# Mutating a minibinder against a CBS-domain-containing membrane protein

The target is a CBS-domain-containing membrane protein from Gammaproteobacteria.

Target sequence: MPETKTAKQIMSQRLVTFRPDMDILEAVRVLIDKRISGAPVLDQLGNLVGMLTERDCLKVALDASYYRESGGKVESFMTPAVINVSADTPAVEIAERFATSHLRRLPVLENGRLIGIVSRRDVLRQLESGWELDASRA

Starting binder: QSIFEIWDSGDAEELARFLIRYWERQGIDPNSKRARELLRLLLELMRRRKENGGGGDDDDDDDDDQ

Structure prediction before any mutation:
């Protein structure tokens, strides 16, 4: 089933997550260090409560209260309405979701729990690798 | 031109100019420690985004259309 891979099969399993009360600049540094465009935000119980992305971090620069205070928290800048996919969602459907939206990352849930994250680049890289790697192997 | 459009274009110099002008209008010192650190981090994010292929904006494939 290489051509019909699912979210679970293509997702990043290097789960980087944030807490809502985490310092916003610390979260930005993690995005840089881990070379990712965003990460899910989990509460103490492991519930997915938001996504923090590079674009969300631009809001920090525009928030005047950030400069008067000792910083801000992830929950103040994250996107709380989290669109996600299930573990068995086919990769082509994920690609269609990315093509019809500005979403760059989708959390992958199985039984209500976060198990990974899939990005536009993960889907594209999988398709490109399939064409290039399959050609070298086929 | 919004900050999000500048971000999507990948133009680091334009982002820096936009933020410095924005901060000056808001009475925020662009040379303050917090403003400089945030700008540095945002520029680094933008640089790494360009290295990773631009993350889905329309400019990612302009060279392929030729």
């Amino acid at each position: 089933m290489p051509e019909t891979k699912t979210a679970k099969q293509i997702m990043s399993q290097r789960l980087v997550t944030f807490r809502p009360d985490m310092d916003i600049l610390e979260a930005v540094r993690v995005l840089i260090d881990k070379r990712i465009s965003g990460a899910p935000v989990l509460d103490q119980l492991g519930n997915l409560v938001g996504m923090l992305t590079e674009r969300d971090c631009l809001k920090v620069a525009l928030d005047a209260s950030y400069y008067r205070e000792s910083g801000g928290k992830v929950e103040s800048f994250m996107t709380p309405a989290v669109i996600n996919v299930s573990a068995d969602t086919p990769a082509v459907e994920i690609a269609e979701r990315f093509a019809t939206s500005h979403l760059r990352r989708l959390p992958v849930l199985e039984n209500g729990r976060l198990i990974g994250i899939v990005s536009r680049r993960d889907v594209l890289r999988q398709l490109e690798s399939g064409w290039e790697l399959d050609a070298s192997r086929a | 031109q919004s900050i999000f459009e500048i971000w999507d274009s990948g133009d680091a110099e334009e982002l820096a100019r936009f933020l410095i002008r924005y901060w000056e209008r808001q009475g925020i010192d662009p040379n303050s420690k917090r403003a400089r650190e945030l700008l540095r981090l945002l520029l680094e994010l933008m640089r790494r985004r360009k290295e990773n292929g631009g993350g889905g904006d329309d400019d990612d494939d302009d060279d392929d259309d030729q």

All structures and binding outcomes described here are computed predictions, not measurements.

Round 1. L41M is predicted to leave binding essentially unchanged. In the binder's third helix, L41 rests against target V28, R29 and I32. Methionine keeps these contacts and also reaches target L25, but the two nonpolar side chains appear interchangeable here. The starting design remains the incumbent.

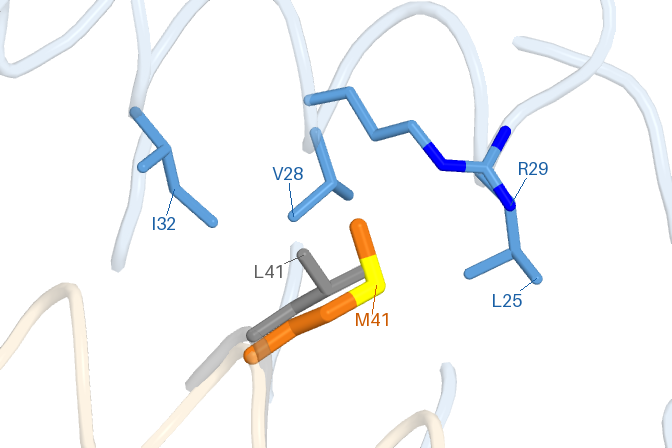
L41M beside target L25, V28, R29 and I32, with the old side chain gray, the new one orange and target residues blue. Only one of the repeated predictions is pictured each time, with dashes for its possible hydrogen bonds; a bond that most other predictions lack is treated as absent in the text.

Round 2. For the binder carrying N52R, predicted association is favored over the incumbent. N52, in helix 3, only grazes target R35, whereas the longer, positive arginine forms a salt bridge with target E54. This pairing plausibly explains the gain, although the binder also shifts on the target. N52R is kept.

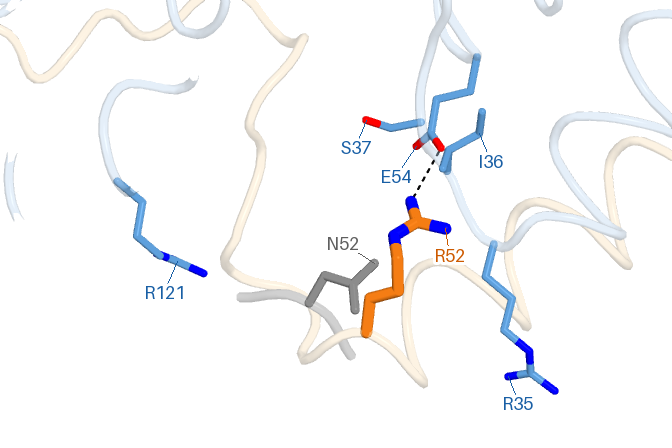
N52R with target R35, S37 and E54.

Round 3. Consider R34K, which makes no clear difference to modelled binding. In helix 3, R34 lies against target Y66 and Y67 and hydrogen-bonds to Y66. Lysine still meets both tyrosines and bonds to the backbone of target Y66 and E69, apparently an even exchange. The incumbent stands.

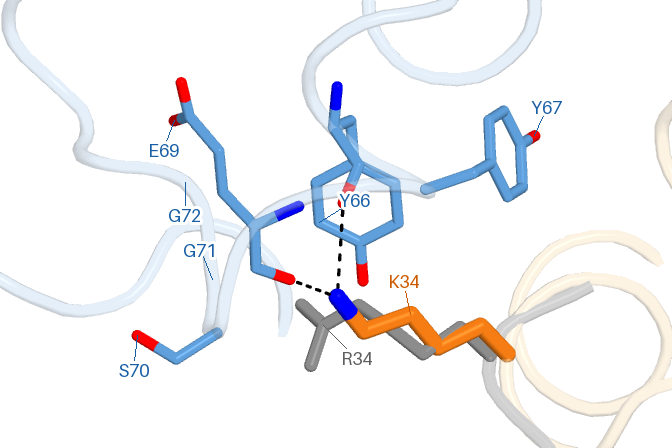
R34K with target Y66, Y67 and E69.

Round 4. Y22H, R34P and L41E, applied together, yield a binder predicted to be tighter. In helix 2, histidine preserves the tyrosine's packing and backbone hydrogen bond with target L62. Proline gives up target Y66 but retains Y67, while binder L38 and A35 gain contact with those two tyrosines, respectively. E41 still touches target L25, R29 and I32, loses V28, and forms a salt bridge with R29 as binder E37 loses its own. Position 41 may be the better place to meet that charge, though this round cannot apportion credit. All three mutations are kept.

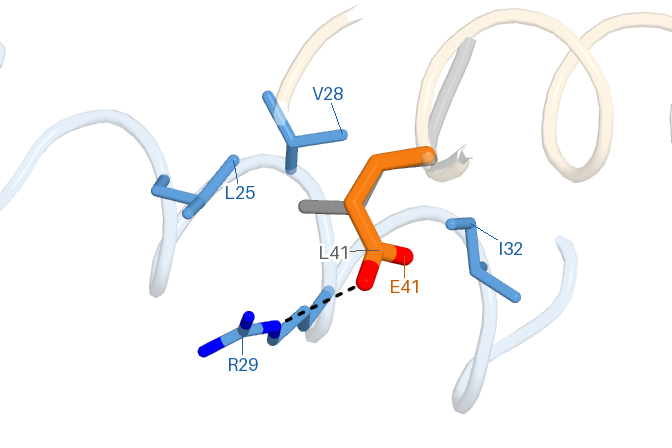
L41E with target L25, V28, R29 and I32.

Round 5. The prediction for R52K with D63H places the pair below the incumbent. Lysine stays against target R35 and hydrogen-bonds to its backbone, but lacks the arginine's salt bridge to target E54. In the binder's acidic tail, H63 loses only a glancing contact with target R121. The missing bridge is the likelier cause, suggesting that positive charge alone is insufficient at position 52. Neither mutation is kept.

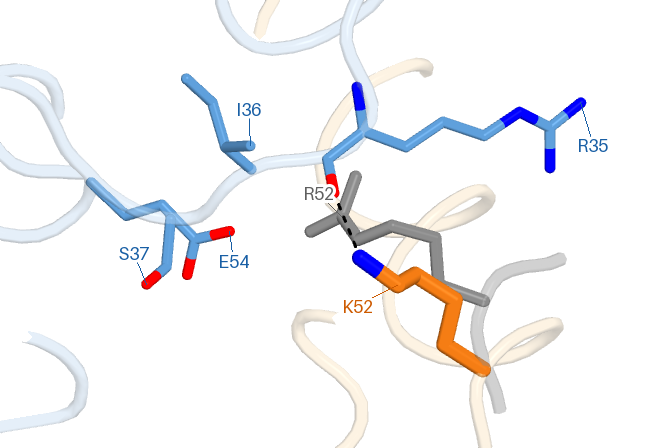
R52K with target R35, S37 and E54.

Round 6. L38M with D61S strengthens predicted binding. In helix 3, methionine retains the leucine's contacts with target V60, A61 and Y66 and extends to L25, so its flexible chain may fill this nonpolar patch better. In the tail, position 61 trades a backbone hydrogen bond with target S37 for a light touch on target R104. Binder Q26 and I28 also engage target R68, by a backbone hydrogen bond and by packing, respectively. Both mutations enter the incumbent, their separate contributions unresolved.

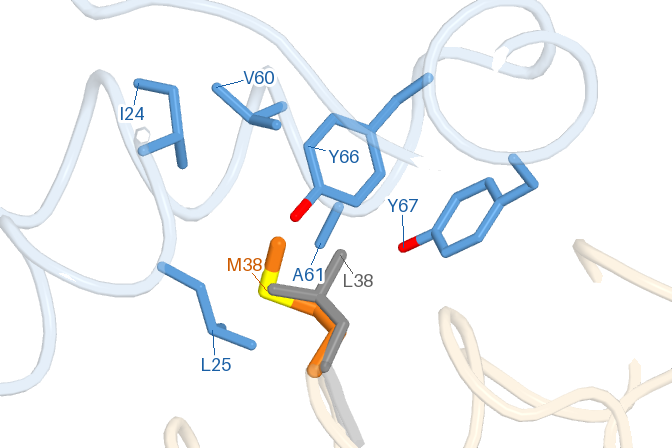
L38M with target L25, V60, A61 and Y66.

Round 7. With D65W, computed association is on par with the incumbent. D65, in the tail, has no stable partner, while tryptophan lies against target I36, G38, R105 and I117. The added contacts bring no evident benefit, perhaps because pinning down a flexible tail has a cost. D65 stays.

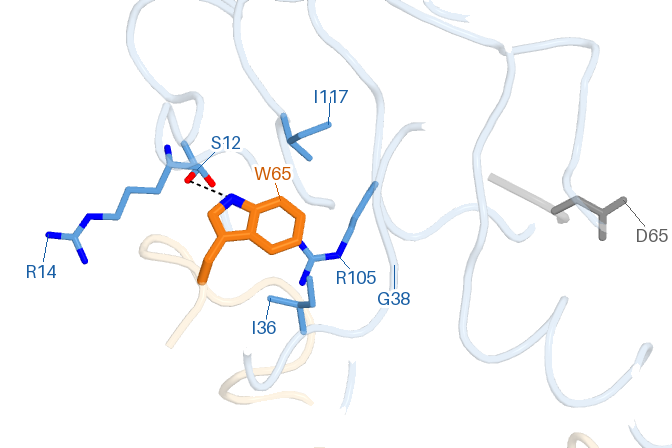
D65W with target I36, G38, R105 and I117, the old binder overlaid on the new pose.

Round 8. Take F4Y with R48V, a pair that leaves expected binding about where it was. In helix 1, tyrosine keeps the phenylalanine's contacts with target R55 and L58 but not K59. In helix 3, valine loses the arginine's packing and backbone hydrogen bond with target I32 and touches target R35, which gains a salt bridge to binder E51. Gains and losses may cancel, and the incumbent stands.

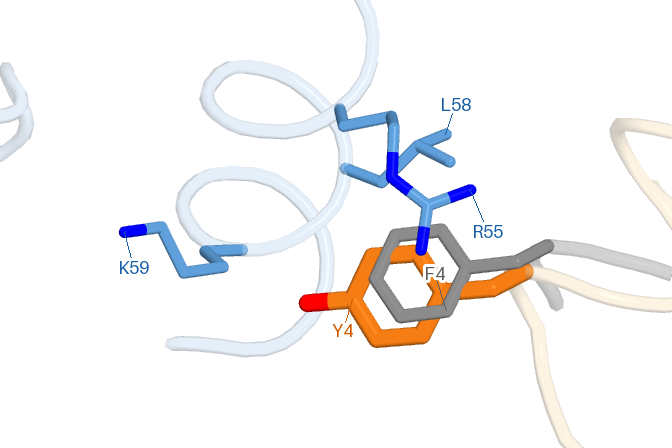
F4Y with target R55, L58 and K59.

Round 9. I28V and D65F yield a binder modelled as equivalent to the incumbent. In the loop before helix 3, the smaller valine holds target A64 and Y67 but loses R68. Phenylalanine brings the previously unengaged position 65 onto target M51, R105 and P107, and the pose shifts. Again an aromatic tail residue finds contacts without a net gain, and neither mutation is kept.

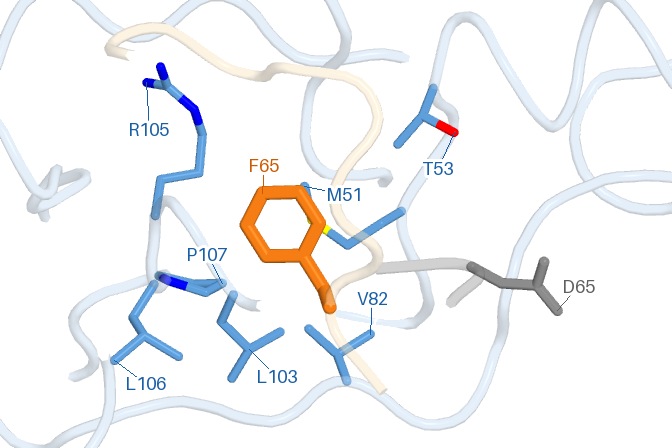
D65F with target M51, R105 and P107, the old binder overlaid on the new pose.

Round 10. Modelling of E44D, R48I and D62G places the trio level with the incumbent. In helix 3, the shorter D44 still reaches target I32. I48 loses the hydrogen bond to that residue's backbone but lies against both it and target R35, which again pairs with binder E51, possibly in compensation. Tail position 62 only skims the target before and after. The incumbent is retained.

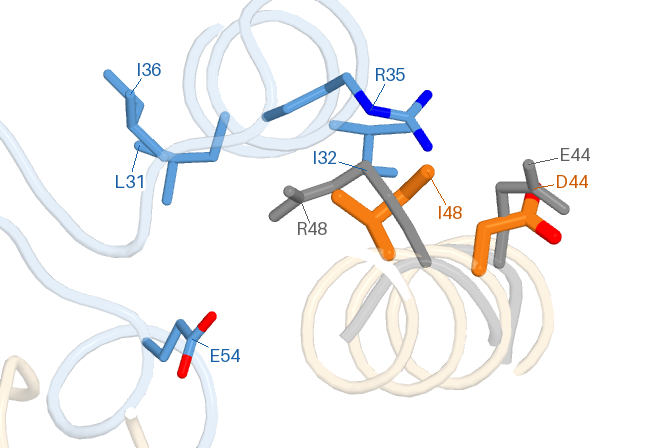
R48I and E44D with target L31, I32 and R35.

Round 11. E44K, S61D and D64S leave predicted binding much the same. Position 44 touches target I32 with either charge, suggesting that charge matters little there. In the tail, position 61 still brushes target R104, and position 64 brushes target R55 and now T53. Restoring D61 without evident cost hints that L38M drove round 6, though the accompanying mutations prevent certainty. None is kept.

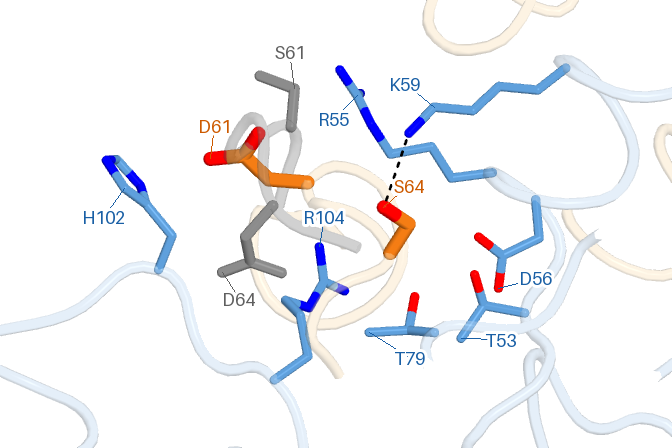
D64S and S61D with target T53, R55 and R104, the old binder overlaid on the new pose.

Round 12. For the binder carrying A35M, R49Y and D62A, predicted association is strongly disfavored relative to the incumbent. In helix 3, M35 touches target Y67 as alanine did, but Y49 forfeits the arginine's salt bridge to target E54 and finds no lasting partner. A62 loses only faint contacts. The pose shifts, and hydrogen bonds from binder W7 to target E54 and from binder W23 to target Y67 disappear. The lost bridge is a plausible cause, though bulk at position 35 may contribute. All three are discarded.

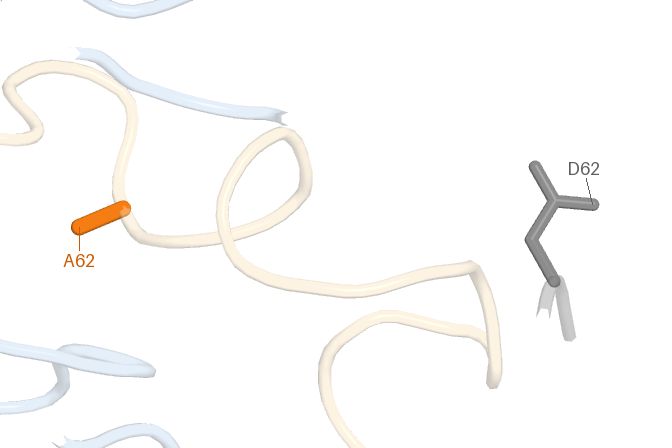
D62A, the old binder overlaid on the new pose, with no target residue near enough to draw.

Round 13. Consider E41I, which hurts modelled binding. Glutamate contacts target L25, R29 and I32 and pairs with the charge of R29, whereas isoleucine retains only L25. Binder W7 also loses its hydrogen bond to target E54. This single mutation supports the value of an acid at position 41, although a beta-branched side chain may also fit poorly. E41 stays.

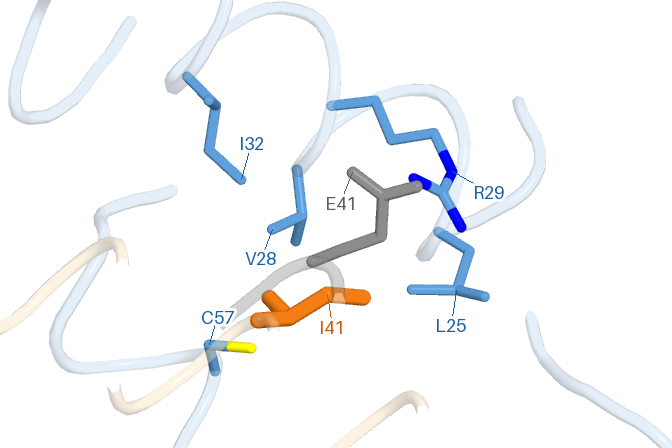
E41I with target L25, R29 and I32.

Round 14. F4K, A35G and R40Q yield a binder predicted to be far looser. F4 lies across target R55, L58 and K59, while lysine keeps only R55 and sets one positive charge beside another. Glycine nearly lets go of target Y67 and may destabilize helix 3, and position 40 has no steady contact in either form. Binder W7 loses its bond to target E54, and binder L42 leaves target L58. Repulsion and lost packing probably combine, and the incumbent stands.

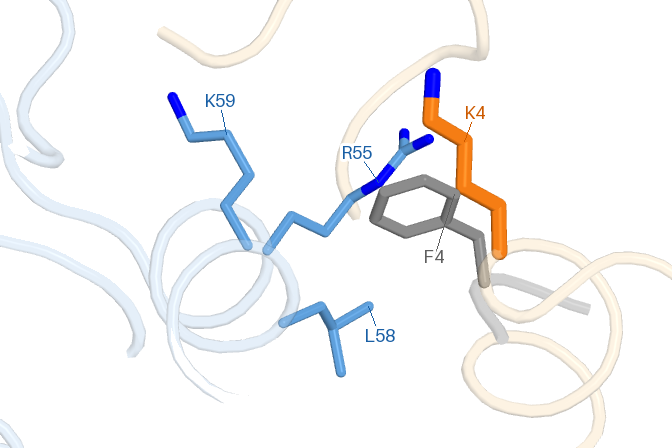
F4K with target R55, L58 and K59.

Round 15. The prediction for A35M with L45N places the pair far below the incumbent. In helix 3, L45 nestles against target L31, I32 and E54. Asparagine keeps I32 and hydrogen-bonds to E54 but loses L31, probably a poor exchange on a partly nonpolar surface. M35 touches target A64 as well as Y67, yet binder W23 loses its hold on Y67, and binder W7 its bond to target E54. Both A35M variants disturb W23, so L45N cannot take sole blame. Neither mutation is kept.

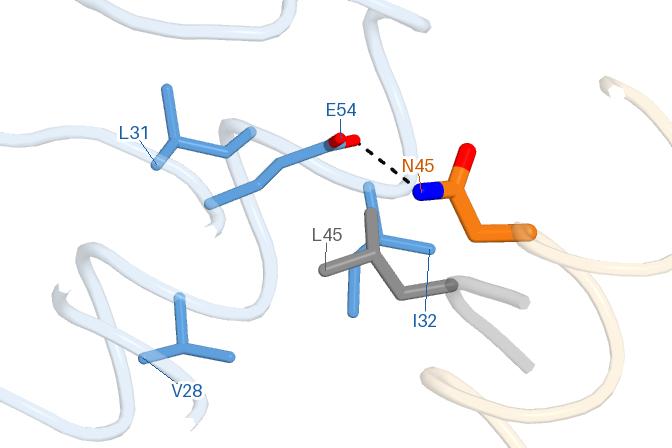
L45N with target V28, L31, I32 and E54.

Round 16. E51D with D62E leaves computed binding essentially unchanged. Position 51, in helix 3, has no stable target contact with either acid. In the tail, E62 rests on target H102, where D62 only brushed target R104 and R120. Both mutations conserve charge at peripheral positions, which may explain their neutrality. The incumbent stands.

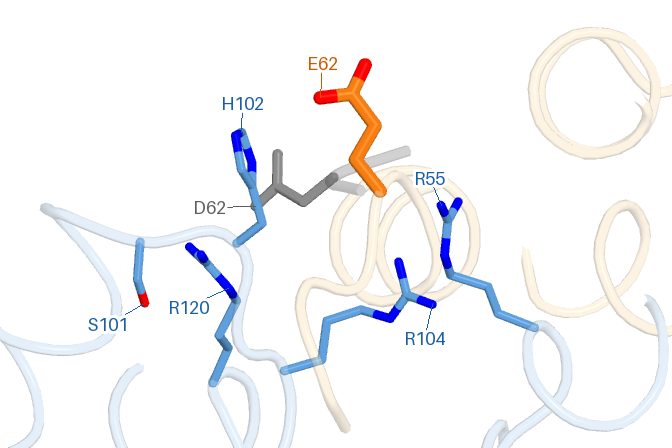
D62E with target H102, R104 and R120.

The best design is the incumbent from round 6, carrying Y22H, R34P, L38M, L41E, N52R and D61S. It is predicted to bind far better than the start, and its interface is modelled with confidence.

Final binder: QSIFEIWDSGDAEELARFLIRHWERQGIDPNSKPAREMLRELLELMRRRKERGGGGDDDDSDDDDQ

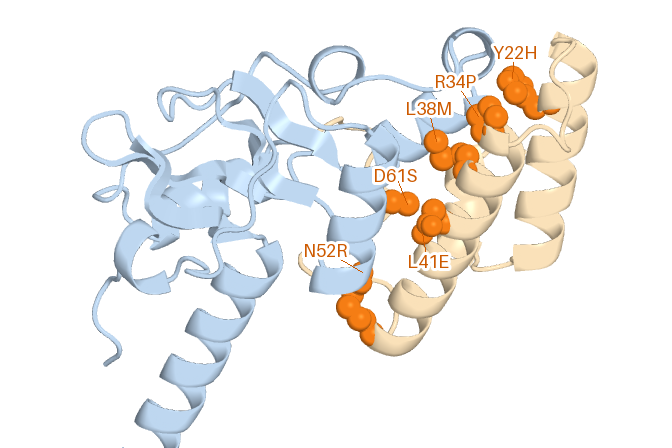
The final complex, with the target pale blue, the binder pale orange and side chains that differ from the start as orange spheres.

The predictions favor a binder that combines nonpolar packing with well-placed salt bridges. Along helix 3, they favor glutamate at 41 facing target R29, and arginines at 49 and 52 facing target E54. Methionine at 38 appears to suit target L25, V60, A61 and Y66, and leucine at 45 suits target L31 and I32. In helix 1, an aromatic residue at 4 joins I3 and W7 over target L58. Binder W7 and W23 are never mutated, but their hydrogen bonds to target E54 and Y67 are missing in several poorer variants. Apart from R52 and E41, these preferences are inferred from contacts and combined mutations.

The predictions disfavor isoleucine at binder position 41 and variants with lysine at 4 or 52, asparagine at 45 or tyrosine at 49. Alanine is the safest choice at 35, since every variant replacing it fares much worse, though always alongside other mutations. Positions 44 and 48 appear tolerant, and extra aromatic contacts from the tail bring no predicted gain.